# Packing Against a Bacterial Pyrophosphokinase: A Study in Single Side Chains

The surface covered here is mostly greasy: strands lined with alanine, leucine, valine and phenylalanine, the chain's first methionine beside them, and a few charged residues around the rim. It belongs to bacterial 2-amino-4-hydroxy-6-hydroxymethyldihydropteridine pyrophosphokinase, an enzyme of folate biosynthesis. The binder is a 74-residue helical miniprotein. All structures and outcomes below are computed by a prediction model; no assay has measured any of them.

Target sequence: MALVFIGLGSNQGDGSHNLRQAWRDLGLASNTTLLALSSPYLTRPIYKAGWLESGKTLAKQWFTNAVGVLEYRGTPDELLGLLLSIEGGMGRQRGESFDRPVDLDILYFDTLTMETDALTIPHPAIQDRLFVLAPMEELAPEHHHPVLALTTAQMRRNLPPESAGDVRKTHWDERESP

Starting binder sequence: MTKKEINELALSKMEQYAEDHPEKNLQAFAIAALQIFRDVMKENGVDTDTEEALQDFKAALAEGEATLLEIQAQ

Folding the sequences together gives this model.
Amino acid sequence: MALVFIGLGSNQGDGSHNLRQAWRDLGLASNTTLLALSSPYLTRPIYKAGWLESGKTLAKQWFTNAVGVLEYRGTPDELLGLLLSIEGGMGRQRGESFDRPVDLDILYFDTLTMETDALTIPHPAIQDRLFVLAPMEELAPEHHHPVLALTTAQMRRNLPPESAGDVRKTHWDERESP
Amino acid sequence: MTKKEINELALSKMEQYAEDHPEKNLQAFAIAALQIFRDVMKENGVDTDTEEALQDFKAALAEGEATLLEIQAQ
């Protein structure tokens, strides 16, 4: 019975729909109990060098990000396998884009700290990512990072003030609640 | 402590959290409730990787949620 925080991200198609679908798919697994899903957040895109070399149109779609919280029964490696399976199922129709349709990341798995070739827990960049910290603060502002010994609220306050314009809270489609 | 007393302790702490944080929505409460439940079980040597523990958590969560909603309706 682990308390798990999942980062969700999409920058292709209907990002809100993609994240809700991925979250529903997580809830269909027999060893999960969904507890919470944050509001969706729009995140300013960062253009990758080299996309124009192939003659492809530069993608300008904003990212949609959220954080989900679930109870999980299993190992971190088993959870990673589940996340990869969901990403693969959603990604089968991908064309020549370099953008991923949905990214699912383990942010925290209880207070566990681990690093393997396949998996780092806690996620290594949480403290630097407003698109993680904003939805995390919405759900659990007092949650402690087990290595940094800082709360989510403290980590968010440590970000440069100018970064606040990079991420905007929005709403799920009214016809499909989480 | 008995398992019944341990489960009652977990619920009591969830209800105290609801009283201390009447502004929280049900999602924020569920996150805190799982942390409370796990902490109480760990302190009392109860294995949480069982179907029984999952059902005990869900029962306590439902009661704690009802308490939060009663507080918010006042």
């Amino acid at each position: 019975m682990a308390l798990v925080f999942i980062g969700l991200g999409s920058n292709q198609g209907d990002g809100s729909h993609n994240l809700r679908q991925a979250w529903r798919d997580l809830g269909l697994a027999s060893n999960t109990t969904l507890l919470a899903l944050s509001s969706p957040y729009l995140t300013r895109p960062i253009y990758k060098a080299g996309w124009l070399e192939s003659g492809k149109t530069l993608a300008k779609q904003w990212f949609t990000n959220a954080v989900g919280v679930l109870e999980y029964r299993g190992t971190p490696d088993e959870l990673l396998g589940l996340l990869l399976s969901i990403e693969g199922g959603m990604g089968r129709q991908r064309g020549e884009s370099f953008d991923r349709p949905v990214d699912l990341d383990i942010l925290y798995f209880d207070t566990l700290t681990m690093e393997t070739d396949a998996l780092t827990i806690p996620h290594p960049a949480i403290q630097d990512r407003l698109f993680v910290l904003a939805p995390m603060e919405e759900l659990a502002p007092e949650h402690h990072h087990p290595v940094l010994a800082l709360t989510t609220a403290q980590m968010r306050r440590n970000l440069p003030p100018e970064s606040a314009g990079d991420v905007r809270k929005t709403h799920w489609d009214e016809r499909e609640s989480p | 402590m008995t398992k019944k007393e341990i489960n009652e302790l977990a619920l009591s702490k969830m209800e105290q959290y609801a009283e201390d944080h009447p502004e929280k929505n049900l999602q924020a409460f569920a996150i805190a409730a799982l942390q409370i439940f796990r902490d109480v079980m760990k302190e009392n040597g109860v294995d949480t990787d069982t179907e029984e523990a999952l059902q005990d958590f869900k029962a306590a969560l439902a009661e704690g949620e009802a308490t939060l909603l009663e507080i918010q309706a006042q």

On the target, L3, L35, A36 and V69 form the greasy center, with M1 and L139 beside it and E71, R73 and D110 supplying charge. The binder's second helix lays Q27, I31, L34, F37 and R38 across this surface. A loop brings T48 and D49 to M1, and the third helix adds L54 and F57. This starting design is the first reference; each variant is compared with the reference of its moment.

## 1. I31V

Binder residue I31, in the second helix, nestles among the target's L3, A36, V69 and L139. The edit trims it to valine. As I read the prediction, I31V is a loss for binding, and the reference stands. V31 keeps only V69, probably because the shorter side chain fills less of the greasy surface.

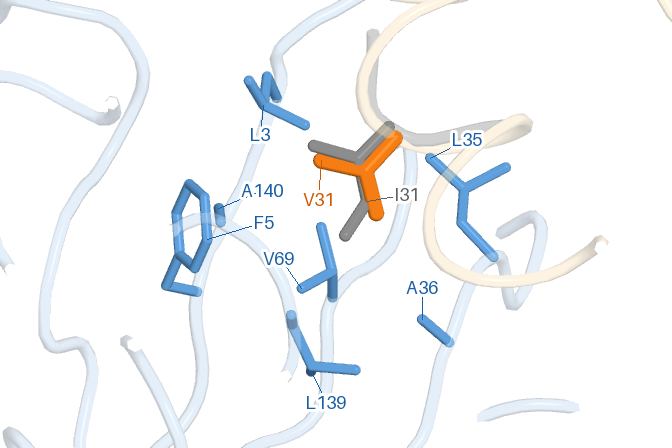
Close-up of I31V near target residues L3, A36, V69 and L139, with the old side chain gray, the new one orange and the target blue. Here and below, any dashes link polar atoms that lie close in one sampled model; some don't hold up in repeat predictions, and the text doesn't count them.

## 2. A28W/L34R

Both edits fall in the second helix. A28 lightly grazes the target's L139, while L34 is buried against M1, L3, L35 and E71. What A28W/L34R does to predicted binding is weaken it severely, so the reference is kept. The model no longer places the binder with confidence. Arginine's charge is likely a poor match for L34's greasy surroundings, but tryptophan's bulk may also contribute, and the pair cannot be separated.

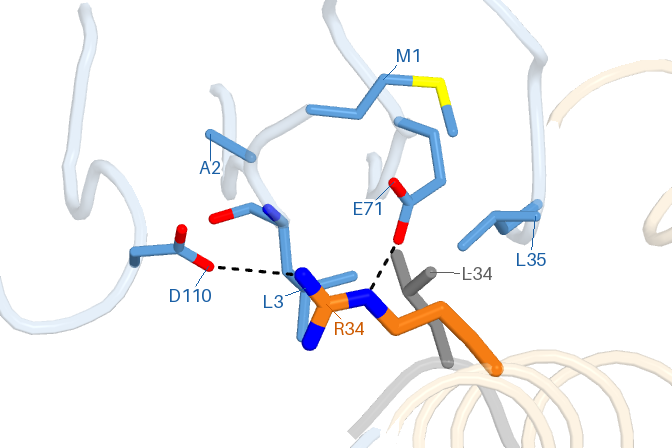
Close-up of L34R near target residues M1, L3, L35 and E71.

## 3. A30M

A30, also in the second helix, makes only slight contact with the target's L35. Methionine is longer and more flexible. Scored against the reference, the A30M variant is judged worse in predicted binding and is not carried forward. Yet M30 settles against L35, and the binder's E51 gains a salt bridge with the target's R73. The contacts do not explain the loss.

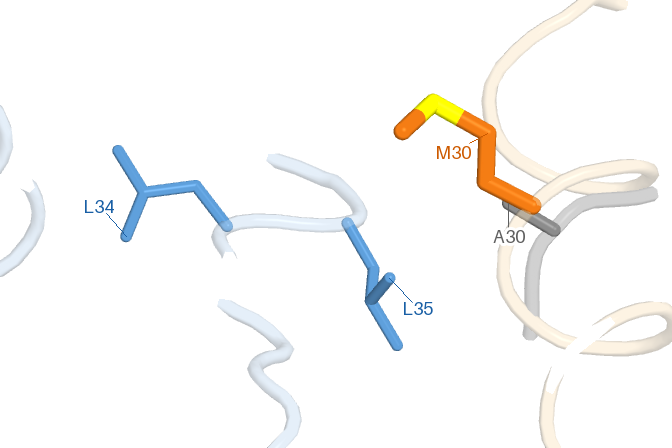
Close-up of A30M near target residues L34 and L35.

## 4. K58E

K58 sits in the third helix, lightly touching the target's T33. The edit reverses its charge. The way I see it, K58E is a heavy predicted loss for binding, and the reference remains. No reliable placement survives. Reversing the charge may be what hurts, though so slight a contact does not account for so large an effect.

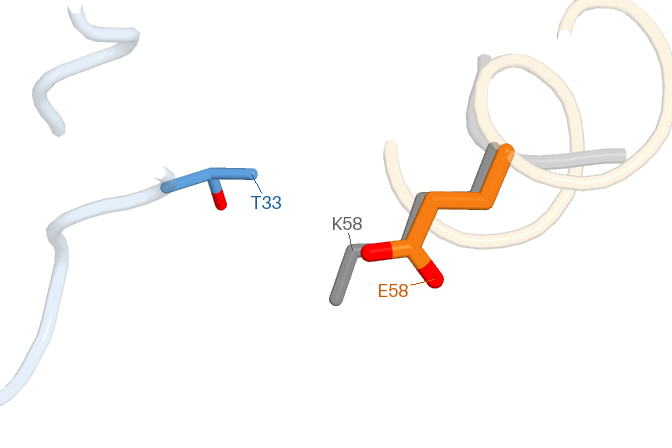
Close-up of K58E near target residue T33.

## 5. Q27L/L34K

Q27 lies against the target's A36 and hydrogen-bonds to the backbone of L37; L34 fills the greasy site around L3 and L35. What Q27L/L34K does to predicted binding is weaken it greatly, and the reference holds. The pose is again uncertain. Leucine cannot make Q27's side-chain hydrogen bond, and lysine brings charge to a greasy site; either could be responsible.

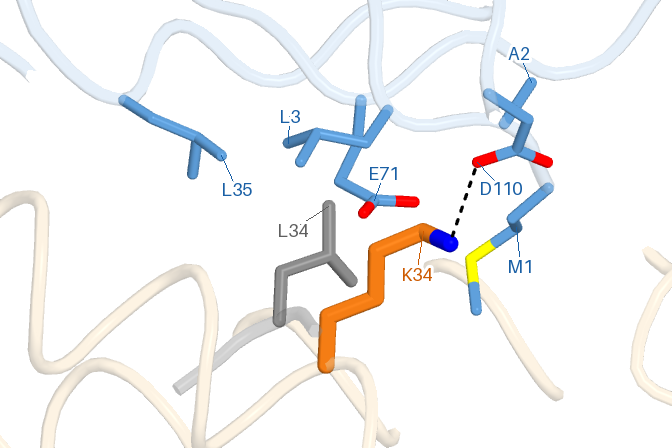
Close-up of L34K near target residues M1, L3, L35 and E71.

## 6. K24W

K24, in the loop before the second helix, brushes the target's P141. Tryptophan replaces a flexible positive chain with a large aromatic one. The K24W variant, set against the reference, is judged far worse in predicted binding and is dropped. W24 finds no lasting contact with the target. The lost contact was slight, so the size of the drop remains unexplained.

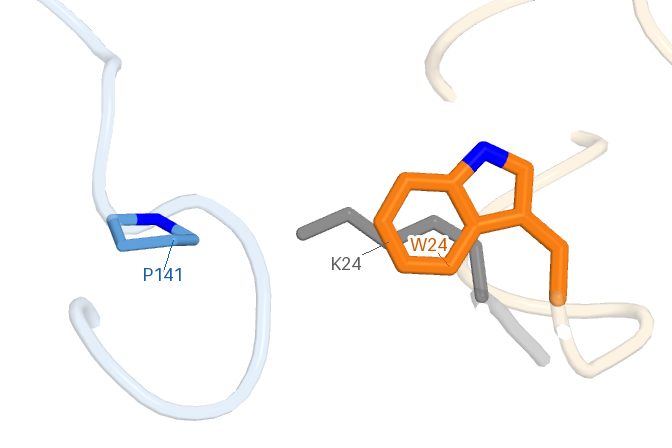
Close-up of K24W near target residue P141.

## 7. Q27K/T48M

Q27 contacts A36 and the backbone of L37 on the target, while T48, in the loop between the second and third helices, rests against M1. In my reading, Q27K/T48M is a non-event for predicted binding, and the reference is retained. K27 keeps the hydrogen bond to L37 and also reaches L37's side and L139, whereas M48 touches M1 only lightly. Gain and loss may cancel.

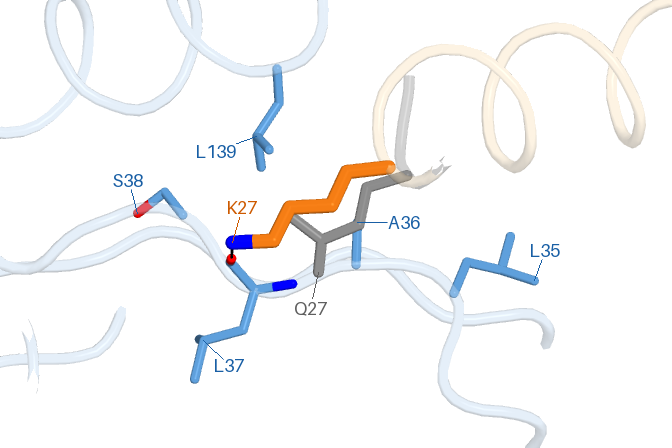
Close-up of Q27K near target residues A36, L37 and L139.

## 8. I31F/L34I

These edits reshape two greasy neighbors: I31, against L3, A36, V69 and L139, and L34, against M1, L3, L35 and E71. What I31F/L34I does to predicted binding is weaken it badly, so both original residues stay. The model finds no dependable pose. All the side chains involved are greasy, so size and shape probably matter here, though which edit does the harm is unknown.

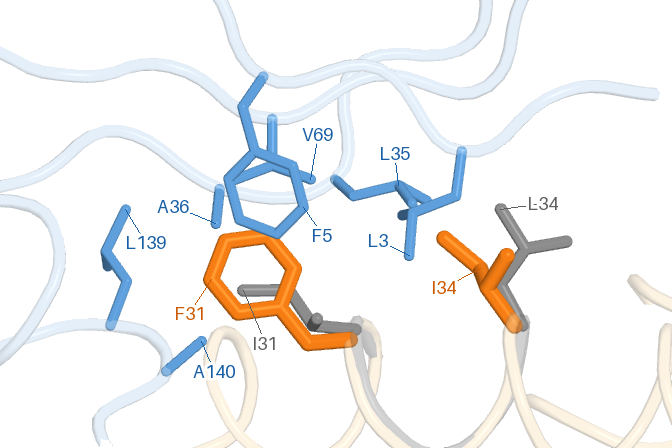
Close-up of I31F/L34I, laid onto the earlier design's pose, near target residues L3, L35, A36 and V69.

## 9. R38H

R38, late in the second helix, lies along the target's M1, hydrogen-bonds to its backbone and forms a salt bridge with D110. Histidine is shorter and often uncharged. The R38H variant is compared with the reference, and its predicted binding is judged far worse; R38 stays. H38 retains only faint contact with M1 and D110. It probably fails because it gives up arginine's interactions without offering firm packing in exchange.

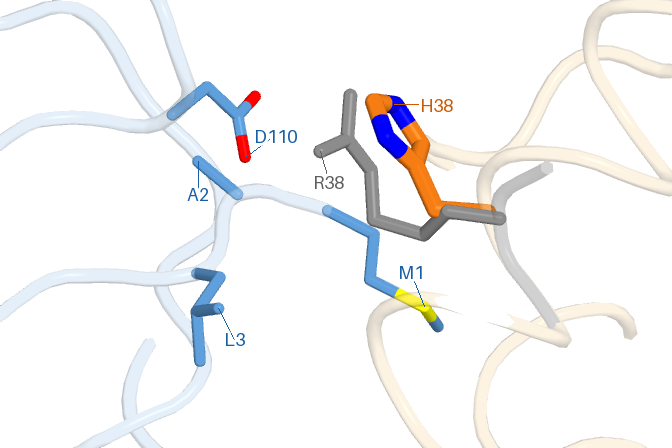
Close-up of R38H near target residues M1 and D110.

## 10. I31V/F57L

The valine edit returns, now joined by one at F57, a third-helix residue that lies against the target's M1 and L35. To my eye, I31V/F57L is a heavy predicted loss for binding, and the reference is unchanged. Confidence in the pose disappears. I31V alone costs less, so losing the aromatic ring at 57 may add to the damage, although F57L is never tested by itself.

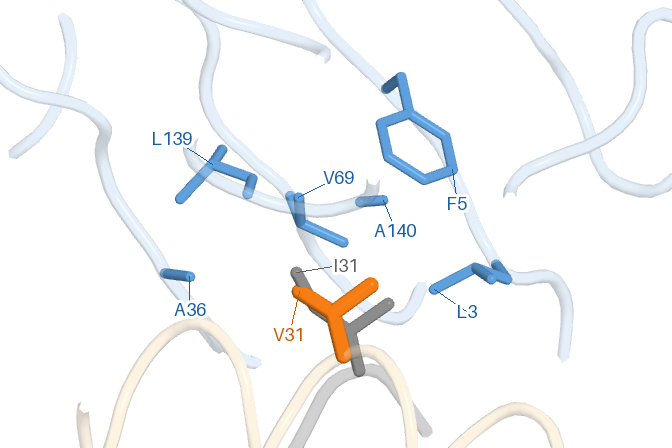
Close-up of I31V, from the I31V/F57L variant, near target residues L3, A36, V69 and L139.

## 11. D49N/L54V

D49, in the loop, hydrogen-bonds to the backbone of the target's M1. L54, in the third helix, touches M1 and R73. What D49N/L54V does to predicted binding is strengthen it, and both edits pass into the new reference. N49 keeps its hydrogen bond, V54 keeps R73 but releases M1, and K58 now rests against T33. The smaller valine may let the third helix settle better, but this pair alone does not show which edit matters.

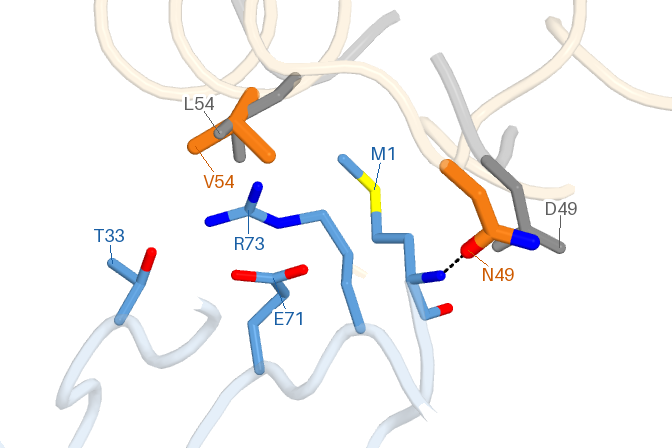
Close-up of D49N/L54V near target residues M1, T33 and R73.

## 12. K24T/F57Y

In the new reference, K24 faintly touches the target's E142 and F57 lies against L35. Threonine removes a positive charge; tyrosine adds a hydroxyl to the ring. Measured against the reference by prediction, the K24T/F57Y variant is judged worse, and neither edit is kept. Y57 still covers L35, while T24 has no stable contact. Losing lysine's charge near E142 is one possible cause, but the hydroxyl cannot be excluded.

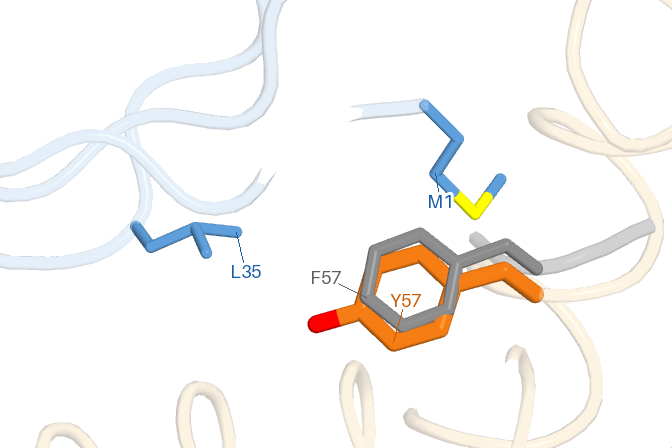
Close-up of F57Y near target residues M1 and L35.

## 13. T50S/E51D

T50, in the loop, and E51, at the start of the third helix, both lightly touch the target's R73. Each edit is a small trim that keeps the chemistry. By my reading, T50S/E51D is a non-event for predicted binding, and the reference is retained. D51 does form a salt bridge with R73, while S50 touches it no more than before. That ion pair seems to add little here.

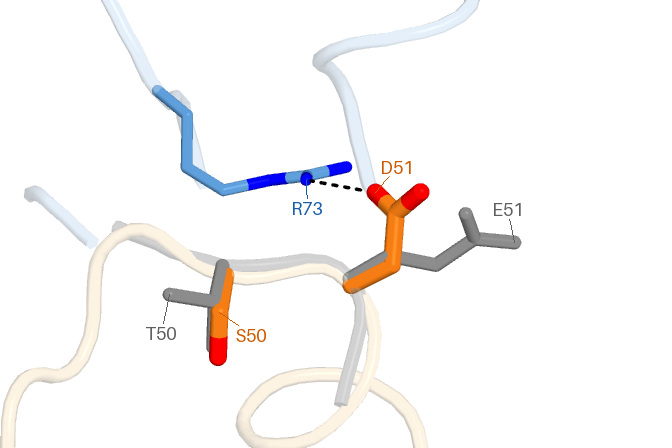
Close-up of T50S/E51D near target residue R73.

## 14. N49D

This edit restores the aspartate at loop position 49, where N49 hydrogen-bonds to the backbone of the target's M1, and leaves V54 in place. What N49D does to predicted binding is leave it as is, so N49 stays in the reference. D49 makes the same hydrogen bond. Since either residue serves, the earlier gain from D49N/L54V most likely belongs to L54V.

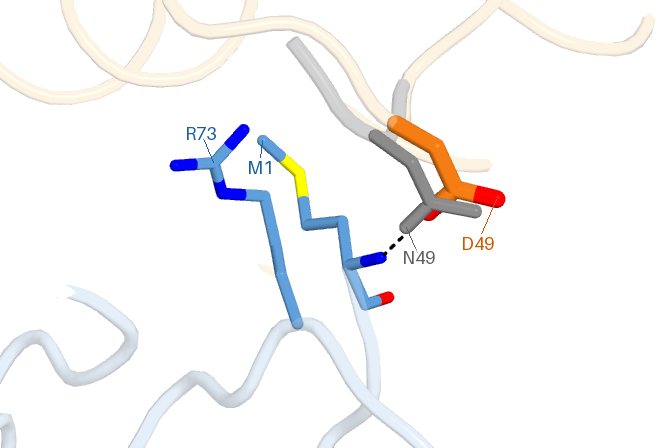
Close-up of N49D near target residues M1 and R73.

## 15. I31V/A53G

In this reference, I31 contacts the target's L3, V69 and L139, and A53, in the third helix, just reaches M1. The I31V/A53G variant is weighed against the reference, and its predicted binding is judged far worse; neither edit is adopted. V31 touches F5 and V69, G53 still grazes M1, and V54 gains contact with M1. The shorter side chain at 31 probably costs packing again, and glycine, which tends to loosen helices, may deepen the loss.

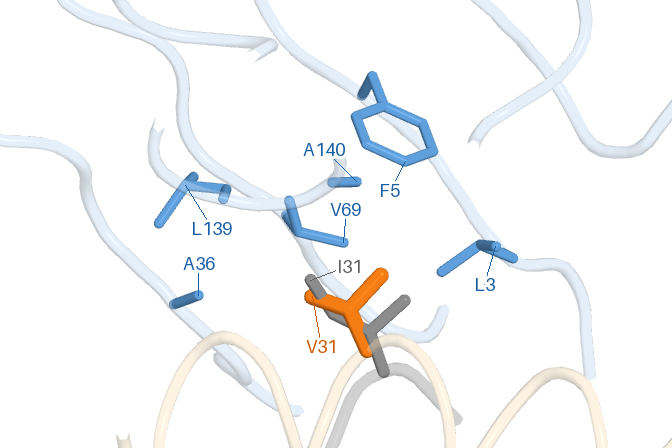
Close-up of I31V, from the I31V/A53G variant, near target residues L3, F5, V69 and L139.

## 16. K24R/L34Q

K24 lightly meets the target's E142, and L34 covers M1, L3, L35 and E71. As I see it, K24R/L34Q is a heavy predicted loss for binding, and the reference stays. Q34 keeps only L3 and L35, R24 has no stable contact, and I31 loses L3. New contacts, a backbone-to-backbone hydrogen bond between T48 and M1 and F57 against E71, do not compensate. A polar amide probably suits this greasy site poorly, though K24R may share the blame.

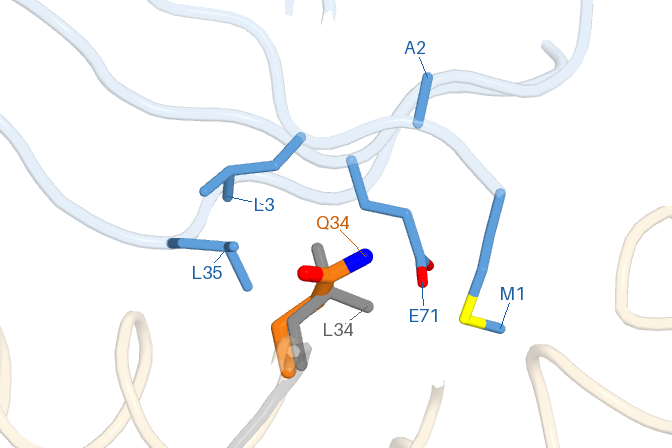
Close-up of L34Q near target residues M1, L3, L35 and E71.

## 17. R38I

R38 again lies along the target's M1, hydrogen-bonds to its backbone and pairs with D110. Isoleucine can do neither polar job. What R38I does to predicted binding is strengthen it, and I38 enters the reference. It covers M1, A2 and L3, while T48 gains a side-chain hydrogen bond to M1's backbone and V54 touches M1. Greasy packing probably repays the lost polar contacts, as H38 did not.

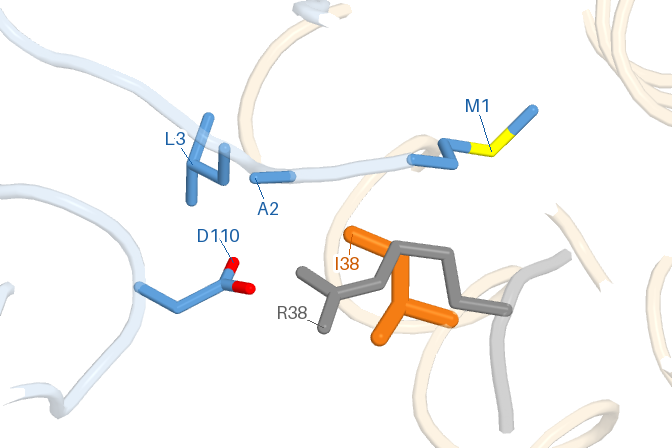
Close-up of R38I near target residues M1, A2, L3 and D110.

## 18. I38F/V54L

I38 now lies over the target's M1, A2 and L3, and V54 sits by M1 and R73. One edit enlarges the first; the other restores the earlier leucine at the second. Tested against the reference, the I38F/V54L variant is judged far worse in predicted binding, and both edits are rejected. The pose becomes unreliable. Added bulk is the likely problem, but its source cannot be assigned to one position.

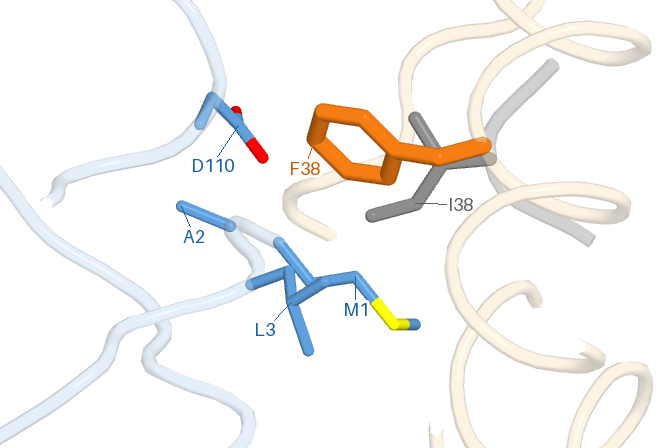
Close-up of I38F near target residues M1, A2 and L3.

## The design that emerges

The best design overall is the reference after R38I. It differs from the start by D49N, L54V and R38I, and its predicted binding is far better.

Final binder sequence: MTKKEINELALSKMEQYAEDHPEKNLQAFAIAALQIFIDVMKENGVDTNTEEAVQDFKAALAEGEATLLEIQAQ

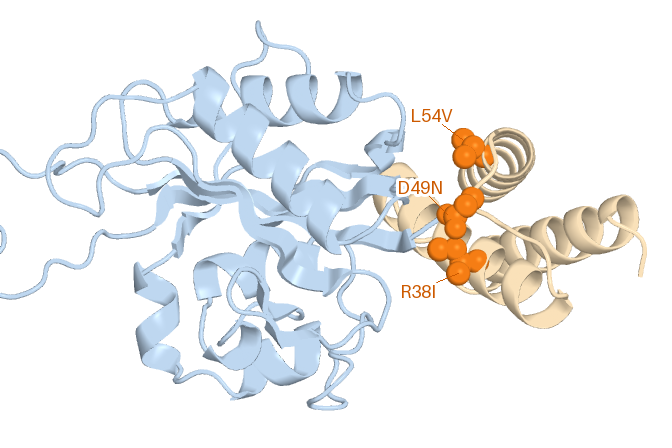
The whole final complex, with the target pale blue, the binder pale orange and the side chains that differ from the start shown as orange spheres.

## What this target wants from a binder

The predictions favor a second helix that presents well-fitted greasy side chains to the target's strands. Position 31 wants isoleucine: valine alone costs binding, and phenylalanine appears only in a failed pair. Position 34 favors leucine; arginine, lysine, glutamine and isoleucine all accompany heavy losses, but always beside another edit. Position 38 does best with isoleucine over M1, A2 and L3. Arginine serves less well, histidine does poorly, and phenylalanine is suspect.

Around this core, position 27 wants a side chain that can hydrogen-bond to L37's backbone, as glutamine and probably lysine do. At 49, aspartate and asparagine are equally good partners for M1's backbone. Valine at 54 is favored over leucine. Phenylalanine at 57 is the safe choice over L35, since leucine and tyrosine appear only in losing pairs.

Lysine is best kept at 24, where it pairs with E142 in the final model, and at 58, where glutamate is costly. Alanine at 30 should stay small, even though methionine finds a contact there. The predictions therefore advise against charge in the greasy center, extra bulk where the fit is already close, and trusting a new contact, even a salt bridge to R73, as proof of tighter binding.